# Supplementary Note: Sequential Substitutions in a Nanobody Directed at an Antibiotic Biosynthesis Monooxygenase

The target was an antibiotic biosynthesis monooxygenase from the Terrabacteria group; the sequence shown may be one domain of it. The binder was a nanobody, a single antibody domain that contacts its target mainly through three loops, CDR1 to CDR3. Residues are numbered sequentially along each chain as shown, not by an antibody scheme.

Target sequence: MFVHMSIHHPKPGKSEDLIASMHRFGSALEGAAGLREVHTLKDSRTGKLIGLAIWESEEAFRAGVSAARSAVENDPLEDWEEASEGFWLSKV

Starting binder sequence: QVQLQESGGGLVQAGGSLRLSCAASGSTFSIYEMGWYRQAPGKEREFVATILDSRSAFYADSVKGRFTISRDNAKNTVYLQMNSLKPEDTAVYYCAVELPRPRFKGLGRLYWGQGTQVTVSS

Computed backbone of the complex, before any changes:
């Protein structure tokens, strides 16, 4: 099991643009070999947005993520978020 | 600013070999992920291979066993050894690198080179 997780801190008034970008990323992953789940989530306490993708393996993730990167590569994320964090997680 | 310089493309007969190189200059910091993508005329850009700073390498199914990715961390240079080339490998090959962006790490965005043409004749 391999998990790609991202945490996004939206700028005021930009959450909808950021959510739309995260949905395009997740939609581009659908149908990828070895993808188990993909979700766009909101932290109810802080309003942070979380992208979560669960894969059978890191190999599946590395092969499959390119379409999602392409789907958002021209999005001006720096205009929509104050910051973001990425996590590339293996089961321990 | 990081600049990417691809080289090593060209015309080769089917069954032949080429070695692509991409040097990343203009940055002194470590590059986590370096890779190769390709785009044939009228098609979307597709993943070929990527390699992490740990030298863990990942390949598209269509190139496994024929292509080998490697990197020289001291030179910030990534290589793609392409063997047993087929006409369907014909494309512009793009180098791509992930740079550390302390505030914007969420999606692992890539910077792209200008591309180098690979043409495989039957």

The modelled site on the target combined helix residues, among them E58, E59, R62, A63, S66, R69 and E78, with strand residues H4, S6, H8 and E82 to G86. It therefore offered acidic and basic side chains, small greasy patches and exposed backbone.

In the starting model, binder E33 in CDR1 formed salt bridges with target R62 and R69. In CDR2, T50, L52 and F58 packed against R62, and F58 also covered E58 and E59. CDR3 supplied the rest: R101 paired with E78, F104 packed over E78 to A83, and R103, K105 and G106 hydrogen-bonded along E82 and S84.

All structures and outcomes here were computed, with each design judged on its predicted interface, and none was measured; whether any of these designs binds is unknown. Each round was compared with the best design so far, called the reference.

## 1. F29Y, T50L, S56R and G106A

Predicted affinity after F29Y, T50L, S56R and G106A stood above that of the starting design, and the quadruple variant became the reference. In CDR2, T50→L kept its packing on target R62 with a greasier side chain, while S56→R turned a residue without steady contact into a salt bridge with E58. In CDR3, A106 kept the backbone hydrogen bond to S84 and added packing there. Y29 in CDR1 made no steady contact, as before. The new charge pair with E58 may have helped, but the four effects were not separated.

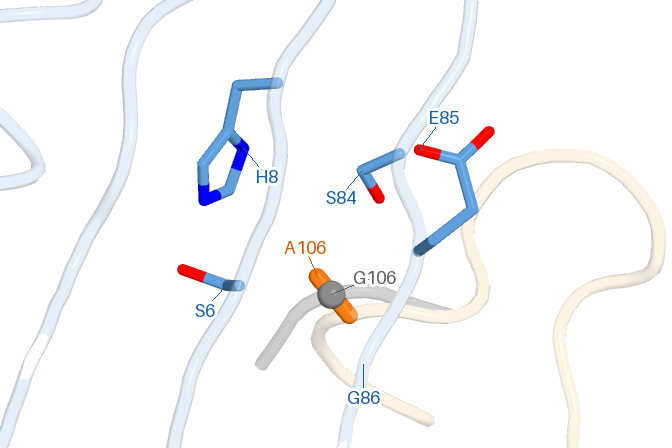
Close-up of G106A, with the old side chain in gray, the new one in orange and target residues S6, H8, S84, E85 and G86 in blue. Here and below, any dashes link polar atoms that lie close in one sampled model; the text counts only contacts that most of the models share.

## 2. R101Y

The CDR3 substitution R101→Y was predicted to compromise affinity for the target, and the reference was kept. In the reference, R101 only brushed target L77, although the starting model had paired it with E78. Y101 made no steady contact, and L107 elsewhere in CDR3 lost its packing on R69. Losing a positive charge near an acidic residue is a plausible cause, since tyrosine cannot form a salt bridge with E78.

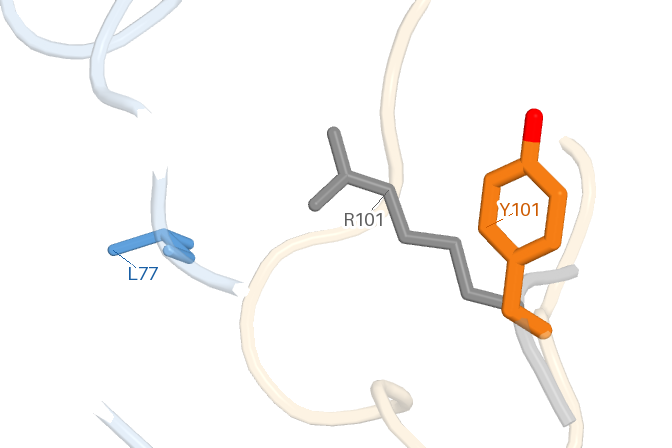
Close-up of R101Y beside target residue L77.

## 3. F58Q and R109K

For the variant with F58→Q in CDR2 and R109→K in CDR3, predicted affinity fell far below that of the reference, which was retained. F58 had packed on target E58, E59 and R62, while R109 had made only slight contact with R69. The model of the variant was too uncertain for its new contacts to be read. Exchanging a large aromatic ring for a smaller polar side chain probably weakened the CDR2 packing, though R109K may have contributed.

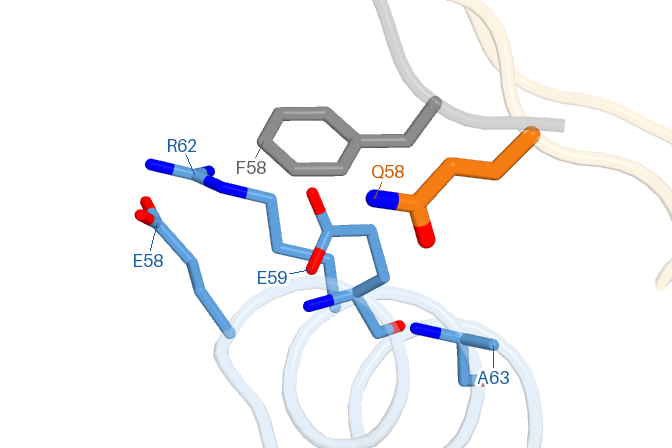
Close-up of F58Q with target residues E58, E59, R62 and A63.

## 4. F58Y and A106V

Predicted affinity after F58Y and A106V stood far below that of the reference, which remained in place. Y58 in CDR2 still packed on target E59 and R62 but no longer on E58. V106 in CDR3 packed on S6, S84 and E85, yet the backbone hydrogen bond from position 106 to S84 disappeared. The larger valine may have pushed the loop away from that bond; the pairing of the two substitutions leaves their shares unknown.

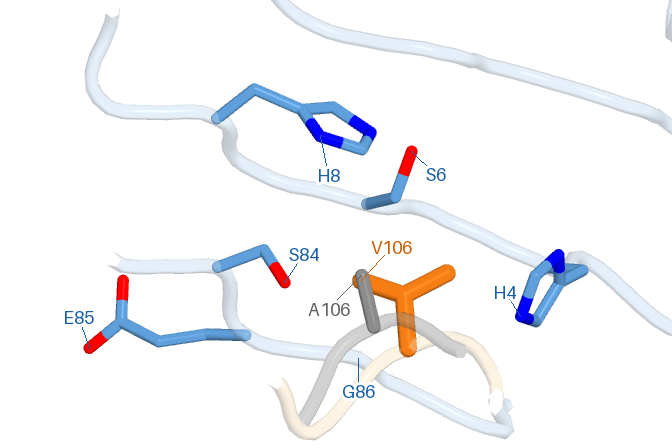
Close-up of A106V with target residues H4, S6, H8, S84, E85 and G86.

## 5. Y32M and P100R

Together, Y32→M in CDR1 and P100→R in CDR3 were predicted to boost affinity for the target, and the double variant became the new reference. Y32 had touched target R62 only lightly, and P100 had made no steady contact; neither replacement made one either. The changes appeared elsewhere: E33 regained its salt bridge with R69, K105 gained backbone pairing with G86, and L107 packed on H4. Against this, K64 lost its salt bridge with E59, and A106 lost its packing on S84 but kept the hydrogen bond. The contacts do not show how the two substitutions produced these shifts.

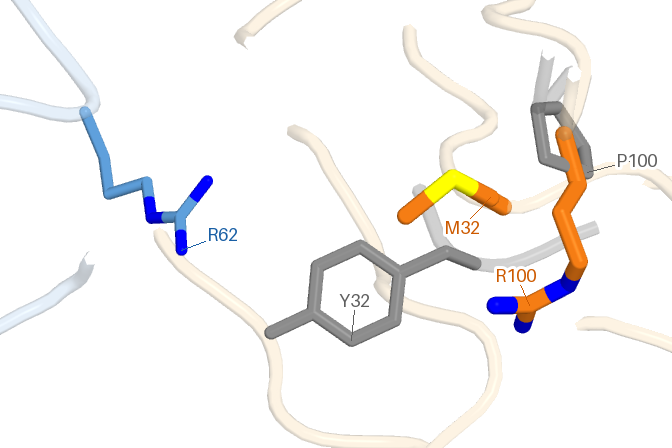
Close-up of Y32M and P100R near target residue R62.

## 6. L52I, R56F, R101Y and R103G

For the variant carrying L52I, R56F, R101Y and R103G, predicted affinity for the target fell far below the reference, which was kept. The changes removed three arginines. In the reference, R56 in CDR2 paired with target E58, R101 in CDR3 paired with E78, and the R103 side chain hydrogen-bonded to the backbone of E82. L52 packed on R62. No dependable model of the new contacts emerged. The loss of positive charge opposite two glutamates offers a reasonable explanation, but not one that can be assigned to a single position.

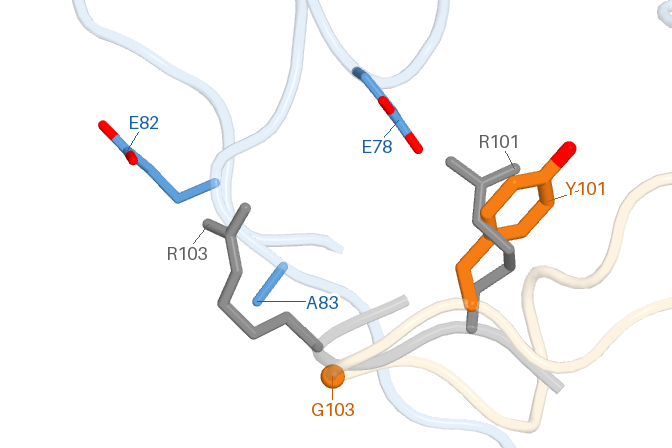
Close-up of R103G and R101Y, with the variant laid onto the earlier design's pose, near target residues E78, E82 and A83.

## 7. R103K and G108P

Predicted affinity after R103K and G108P, both in CDR3, stood far below that of the reference, which was unchanged. K103 kept the backbone pairing with target S84 but lost the side-chain hydrogen bond to the backbone of E82. P108 merely grazed R69, where G108 had formed a backbone hydrogen bond. K105 also lost its pairing with G86, even as E33 gained a salt bridge with R62. Proline's restricted backbone may have disturbed the loop, but R103K was not tested separately.

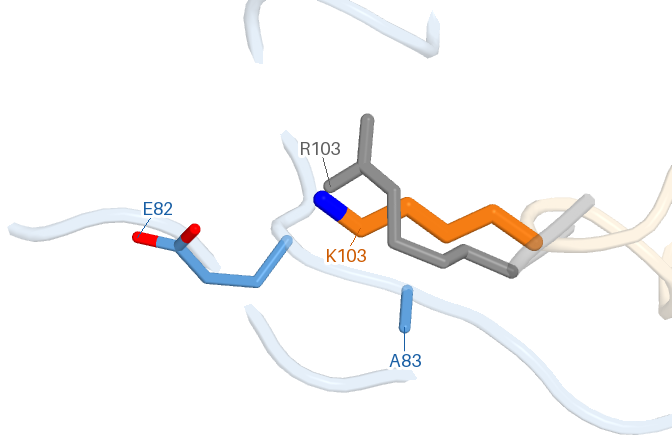
Close-up of R103K with target residues E82 and A83.

## 8. F104P and K105D

The paired CDR3 substitutions F104→P and K105→D were predicted to compromise affinity severely, and the reference stood. F104 had packed on target E78, E81, E82 and A83, while K105 had paired through its backbone with S84 and G86. Both replacements made only light contact around S84 to G86 and W88, and the neighboring R103 lost its backbone pairing with S84. Proline is a poor fit for a paired backbone segment, which may account for part of the loss.

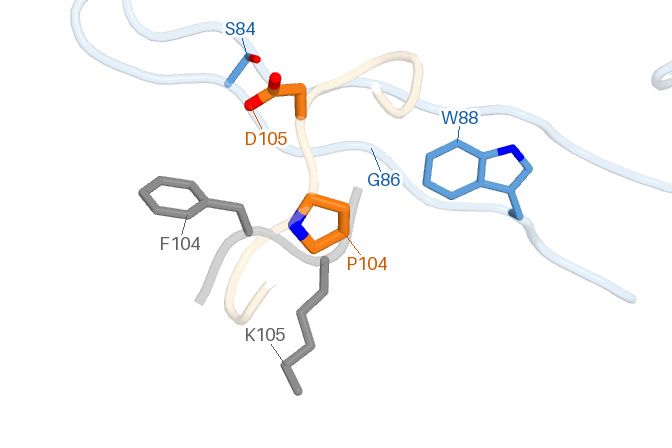
Close-up of F104P and K105D, with the old binder laid onto the new pose, near target residues S84, G86 and W88.

## 9. F104L and G108R

For the F104L and G108R variant, predicted affinity relative to the reference fell, and the design was not carried forward. L104 in CDR3 preserved much of the old packing, on target E78, E81 and A83, and added L77 while losing E82. R108 only skimmed R69, without the backbone hydrogen bond made by G108. K105 also lost its pairing with G86. Placing an arginine beside target R69 may have introduced repulsion between like charges, although F104L could also have contributed.

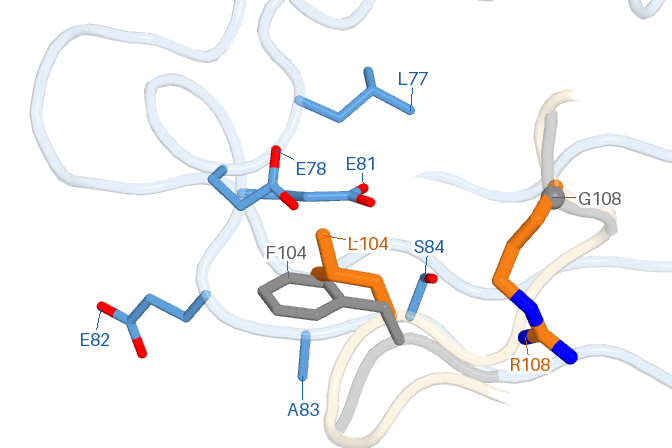
Close-up of F104L and G108R with target residues L77, E78, E81, E82, A83 and S84.

## 10. L50F, R56H, F104Y and L107V

Predicted affinity after L50F, R56H, F104Y and L107V stood far below that of the reference, which was retained. In CDR2, F50 lost the packing on target R62 and H56 lost the salt bridge with E58. In CDR3, Y104 packed only on E78 and E81, and V107 exchanged contacts with H4, V65 and R69 for one with F25. M32 gained packing on W88, but the backbone bonds from K105 to G86 and from G108 to R69 were gone. With so many contacts altered, no single substitution can be held responsible.

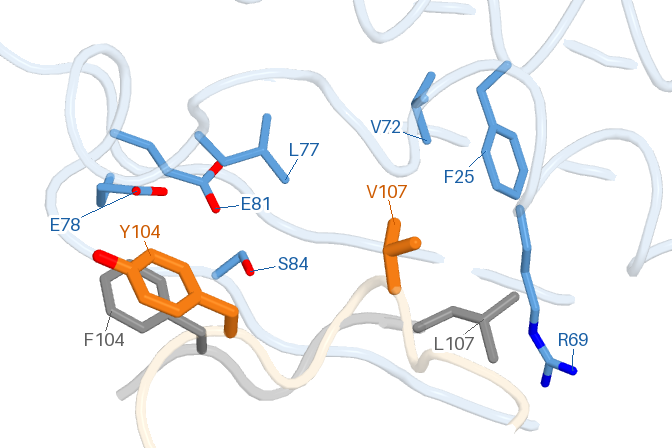
Close-up of F104Y and L107V with target residues F25, R69, V72, L77, E78, E81 and S84.

## 11. R55G

The CDR2 substitution R55→G was predicted to spare affinity for the target, leaving the variant about level with the reference, which was kept. R55 made no steady contact with the target, and neither did G55. Even removing a whole charged side chain changed little, consistent with a position that lies outside the working interface.

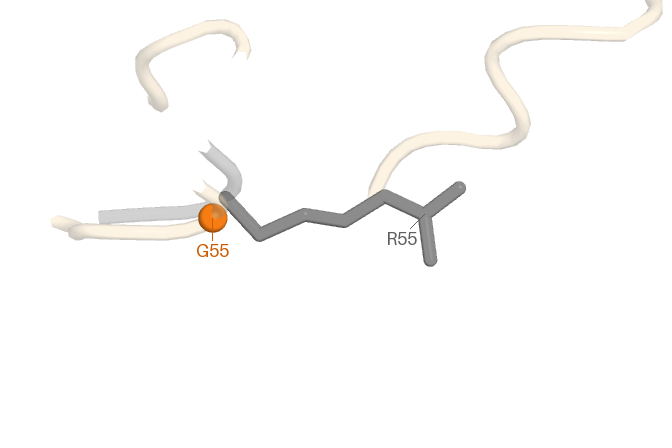
Close-up of R55G, where no target residue is close enough to be drawn.

## 12. A106G and L110N

For the variant with A106→G and L110→N in CDR3, predicted affinity for the target fell below the reference, which stayed in place. G106 preserved the backbone hydrogen bond to target S84. N110 still packed on R69 and added a hydrogen bond to it. L107, however, lost its packing on H4, V65 and R69 and gained only H8. The polar asparagine may have suited this greasy stretch of the loop less well than leucine, but the two substitutions were not separated.

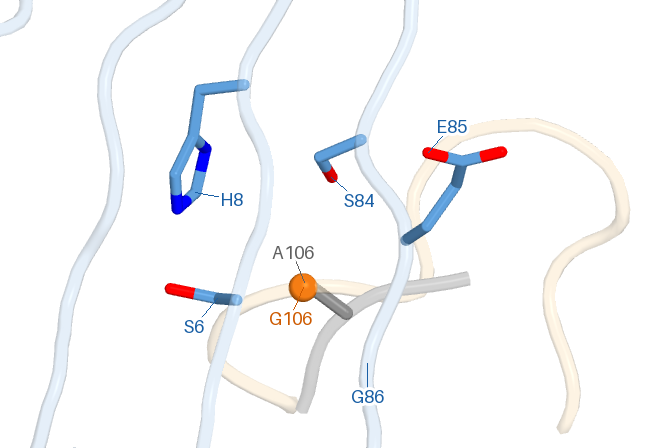
Close-up of A106G with target residues S6, H8, S84, E85 and G86.

## 13. A106L

Predicted affinity after A106L stood far below that of the reference, which was unchanged. L106 packed on target H8, S84 and E85, more side-chain contact than A106 had made. Yet position 106 lost its backbone hydrogen bond to S84, R103 and K105 each lost a backbone bond to the same residue, and F104 lost its packing on E82. As the only substitution, it points to leucine being too bulky here, with added packing failing to repay the lost backbone bonds.

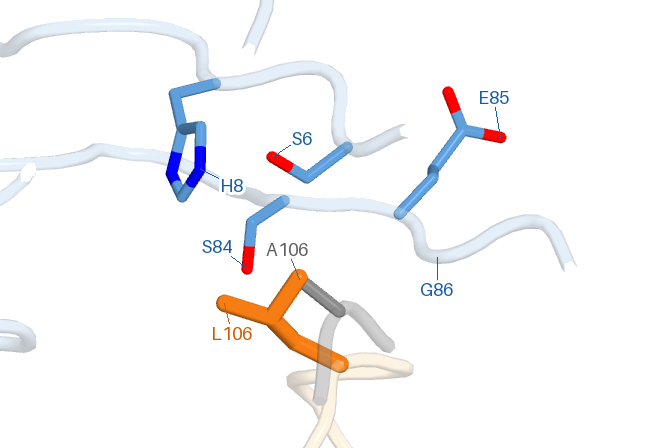
Close-up of A106L with target residues S6, H8, S84, E85 and G86.

## 14. R103L

The CDR3 substitution R103→L was predicted to compromise affinity for the target, and the reference was retained. L103 kept the backbone pairing with target S84, but the side-chain hydrogen bond to the backbone of E82 vanished. L107 gained packing on F25. Leucine's side chain cannot form hydrogen bonds, so the loss of that one interaction is the likeliest reason for the decline.

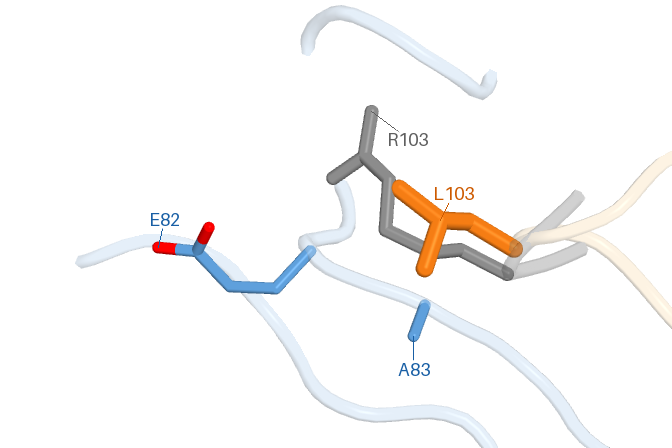
Close-up of R103L with target residues E82 and A83.

## 15. L50Y

For the L50Y variant, predicted affinity relative to the reference fell sharply, and the substitution was not carried forward. Y50 in CDR2 hydrogen-bonded to target R69 but gave up L50's packing on R62. In CDR3, L107 lost H4 and V65, and G108 lost its backbone hydrogen bond to R69. The bulkier tyrosine may have displaced the neighboring loop, at a cost its new hydrogen bond did not cover.

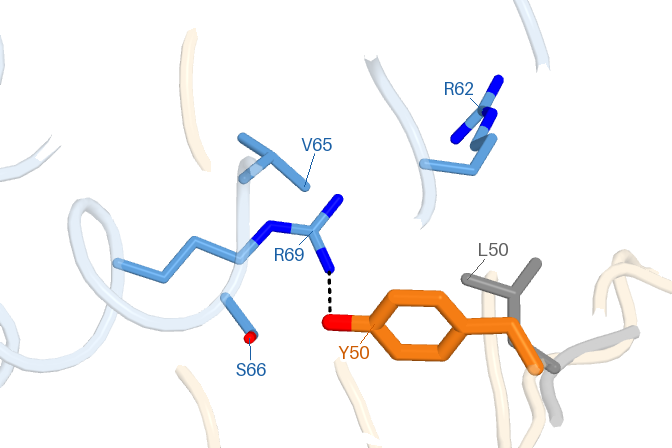
Close-up of L50Y with target residues R62, V65, S66 and R69.

## 16. R56H, E98Y, R103S and G108L

Predicted affinity after R56H, E98Y, R103S and G108L stood far below that of the reference, which was kept. The reference had used R56 in CDR2 to pair with target E58. In CDR3, E98 paired with R69, the R103 side chain bonded to the backbone of E82, and the G108 backbone bonded to R69. The variant's placement was too uncertain to show what replaced these contacts. Losing charged partners on both loops may have weakened the interface, but the individual effects cannot be separated.

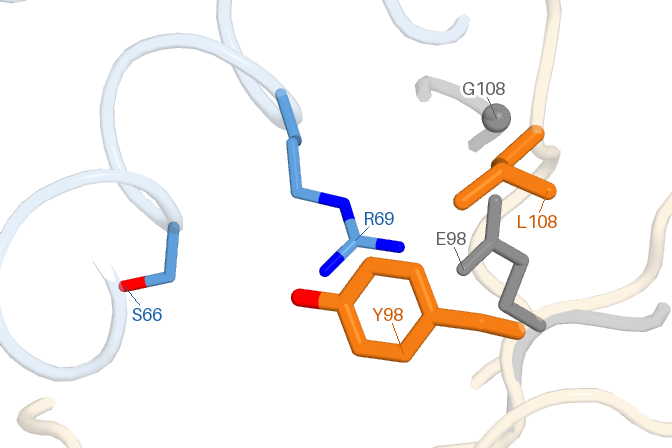
Close-up of E98Y and G108L, with the variant laid onto the earlier design's pose, near target residues S66 and R69.

## 17. E98S

The CDR3 substitution E98→S was predicted to boost affinity for the target, and the variant became the reference. E98 had formed a salt bridge with target R69, whereas S98 barely reached that residue. E33 in CDR1, already paired with R69, gained a second salt bridge with R62. E33 may have supplied enough negative charge to make E98 dispensable, although the contacts alone do not explain why serine ranked higher.

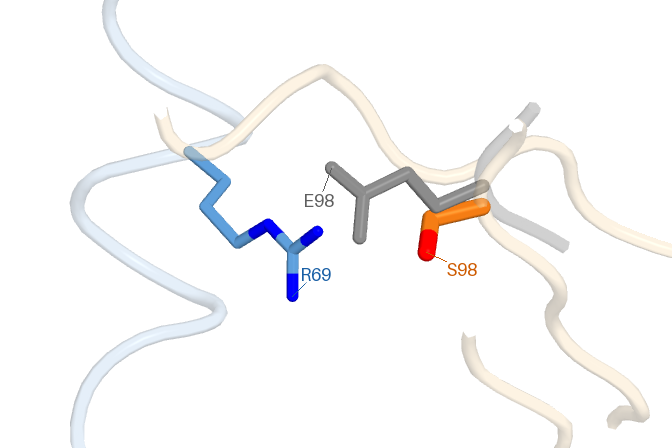
Close-up of E98S beside target residue R69.

## Final design

The design from round 17 was the overall best, predicted to be far better than the starting binder. It carried F29Y, Y32M, T50L, S56R, E98S, P100R and G106A.

Final binder sequence: QVQLQESGGGLVQAGGSLRLSCAASGSTYSIMEMGWYRQAPGKEREFVALILDSRRAFYADSVKGRFTISRDNAKNTVYLQMNSLKPEDTAVYYCAVSLRRPRFKALGRLYWGQGTQVTVSS

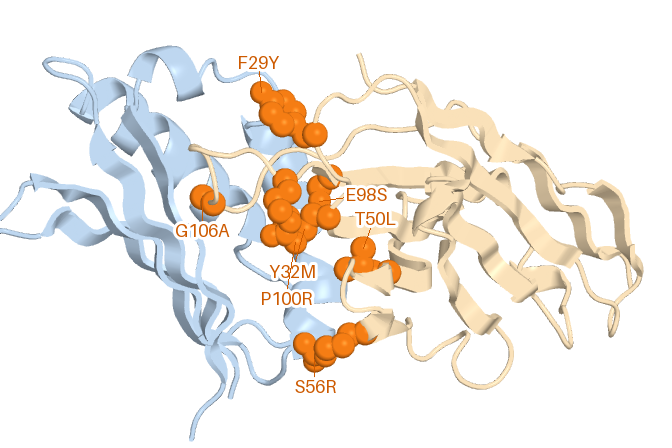
The whole final complex, with the target in pale blue, the binder in pale orange and the side chains that differ from the start shown as orange spheres.

## What this target wants from a binder

The predictions favor a CDR2 that combines greasy packing with one well-placed positive charge. Position 50 favored leucine, which packed on target R62; tyrosine alone was much worse, and phenylalanine also failed, though in company. F58 covered E58, E59 and R62, and neither glutamine nor tyrosine matched it in combined variants. Arginine at 56 paired with E58, and every set that removed it fared badly. Position 55 appeared free to vary.

In CDR1, E33 answered the basic pair R62 and R69. Its bridge to R62 also appeared in several weaker designs, however, so that contact alone did not mark a better binder.

In CDR3, the predictions favor arginine at 101, near E78, and at 103, where its side chain reached the backbone of E82; single substitutions at each position lowered the ranking. Position 106 favored a small residue: leucine alone was far worse, valine failed alongside F58Y, and the advantage of alanine over glycine was never isolated. F104 and K105 supported packing and backbone pairing, while G108 bonded to R69 through its backbone. Replacements at these three positions lost ground, but always in combination. Leucine at 107 and 110 supplied greasy contact, with similarly shared evidence. At 98, serine was favored over glutamate.

The main things to avoid are bulk at 50 or 106, loss of the arginines facing acidic residues, and changes that disturb the backbone bonds to S84 and G86. A new contact was no guarantee of a better prediction when it displaced those already in place.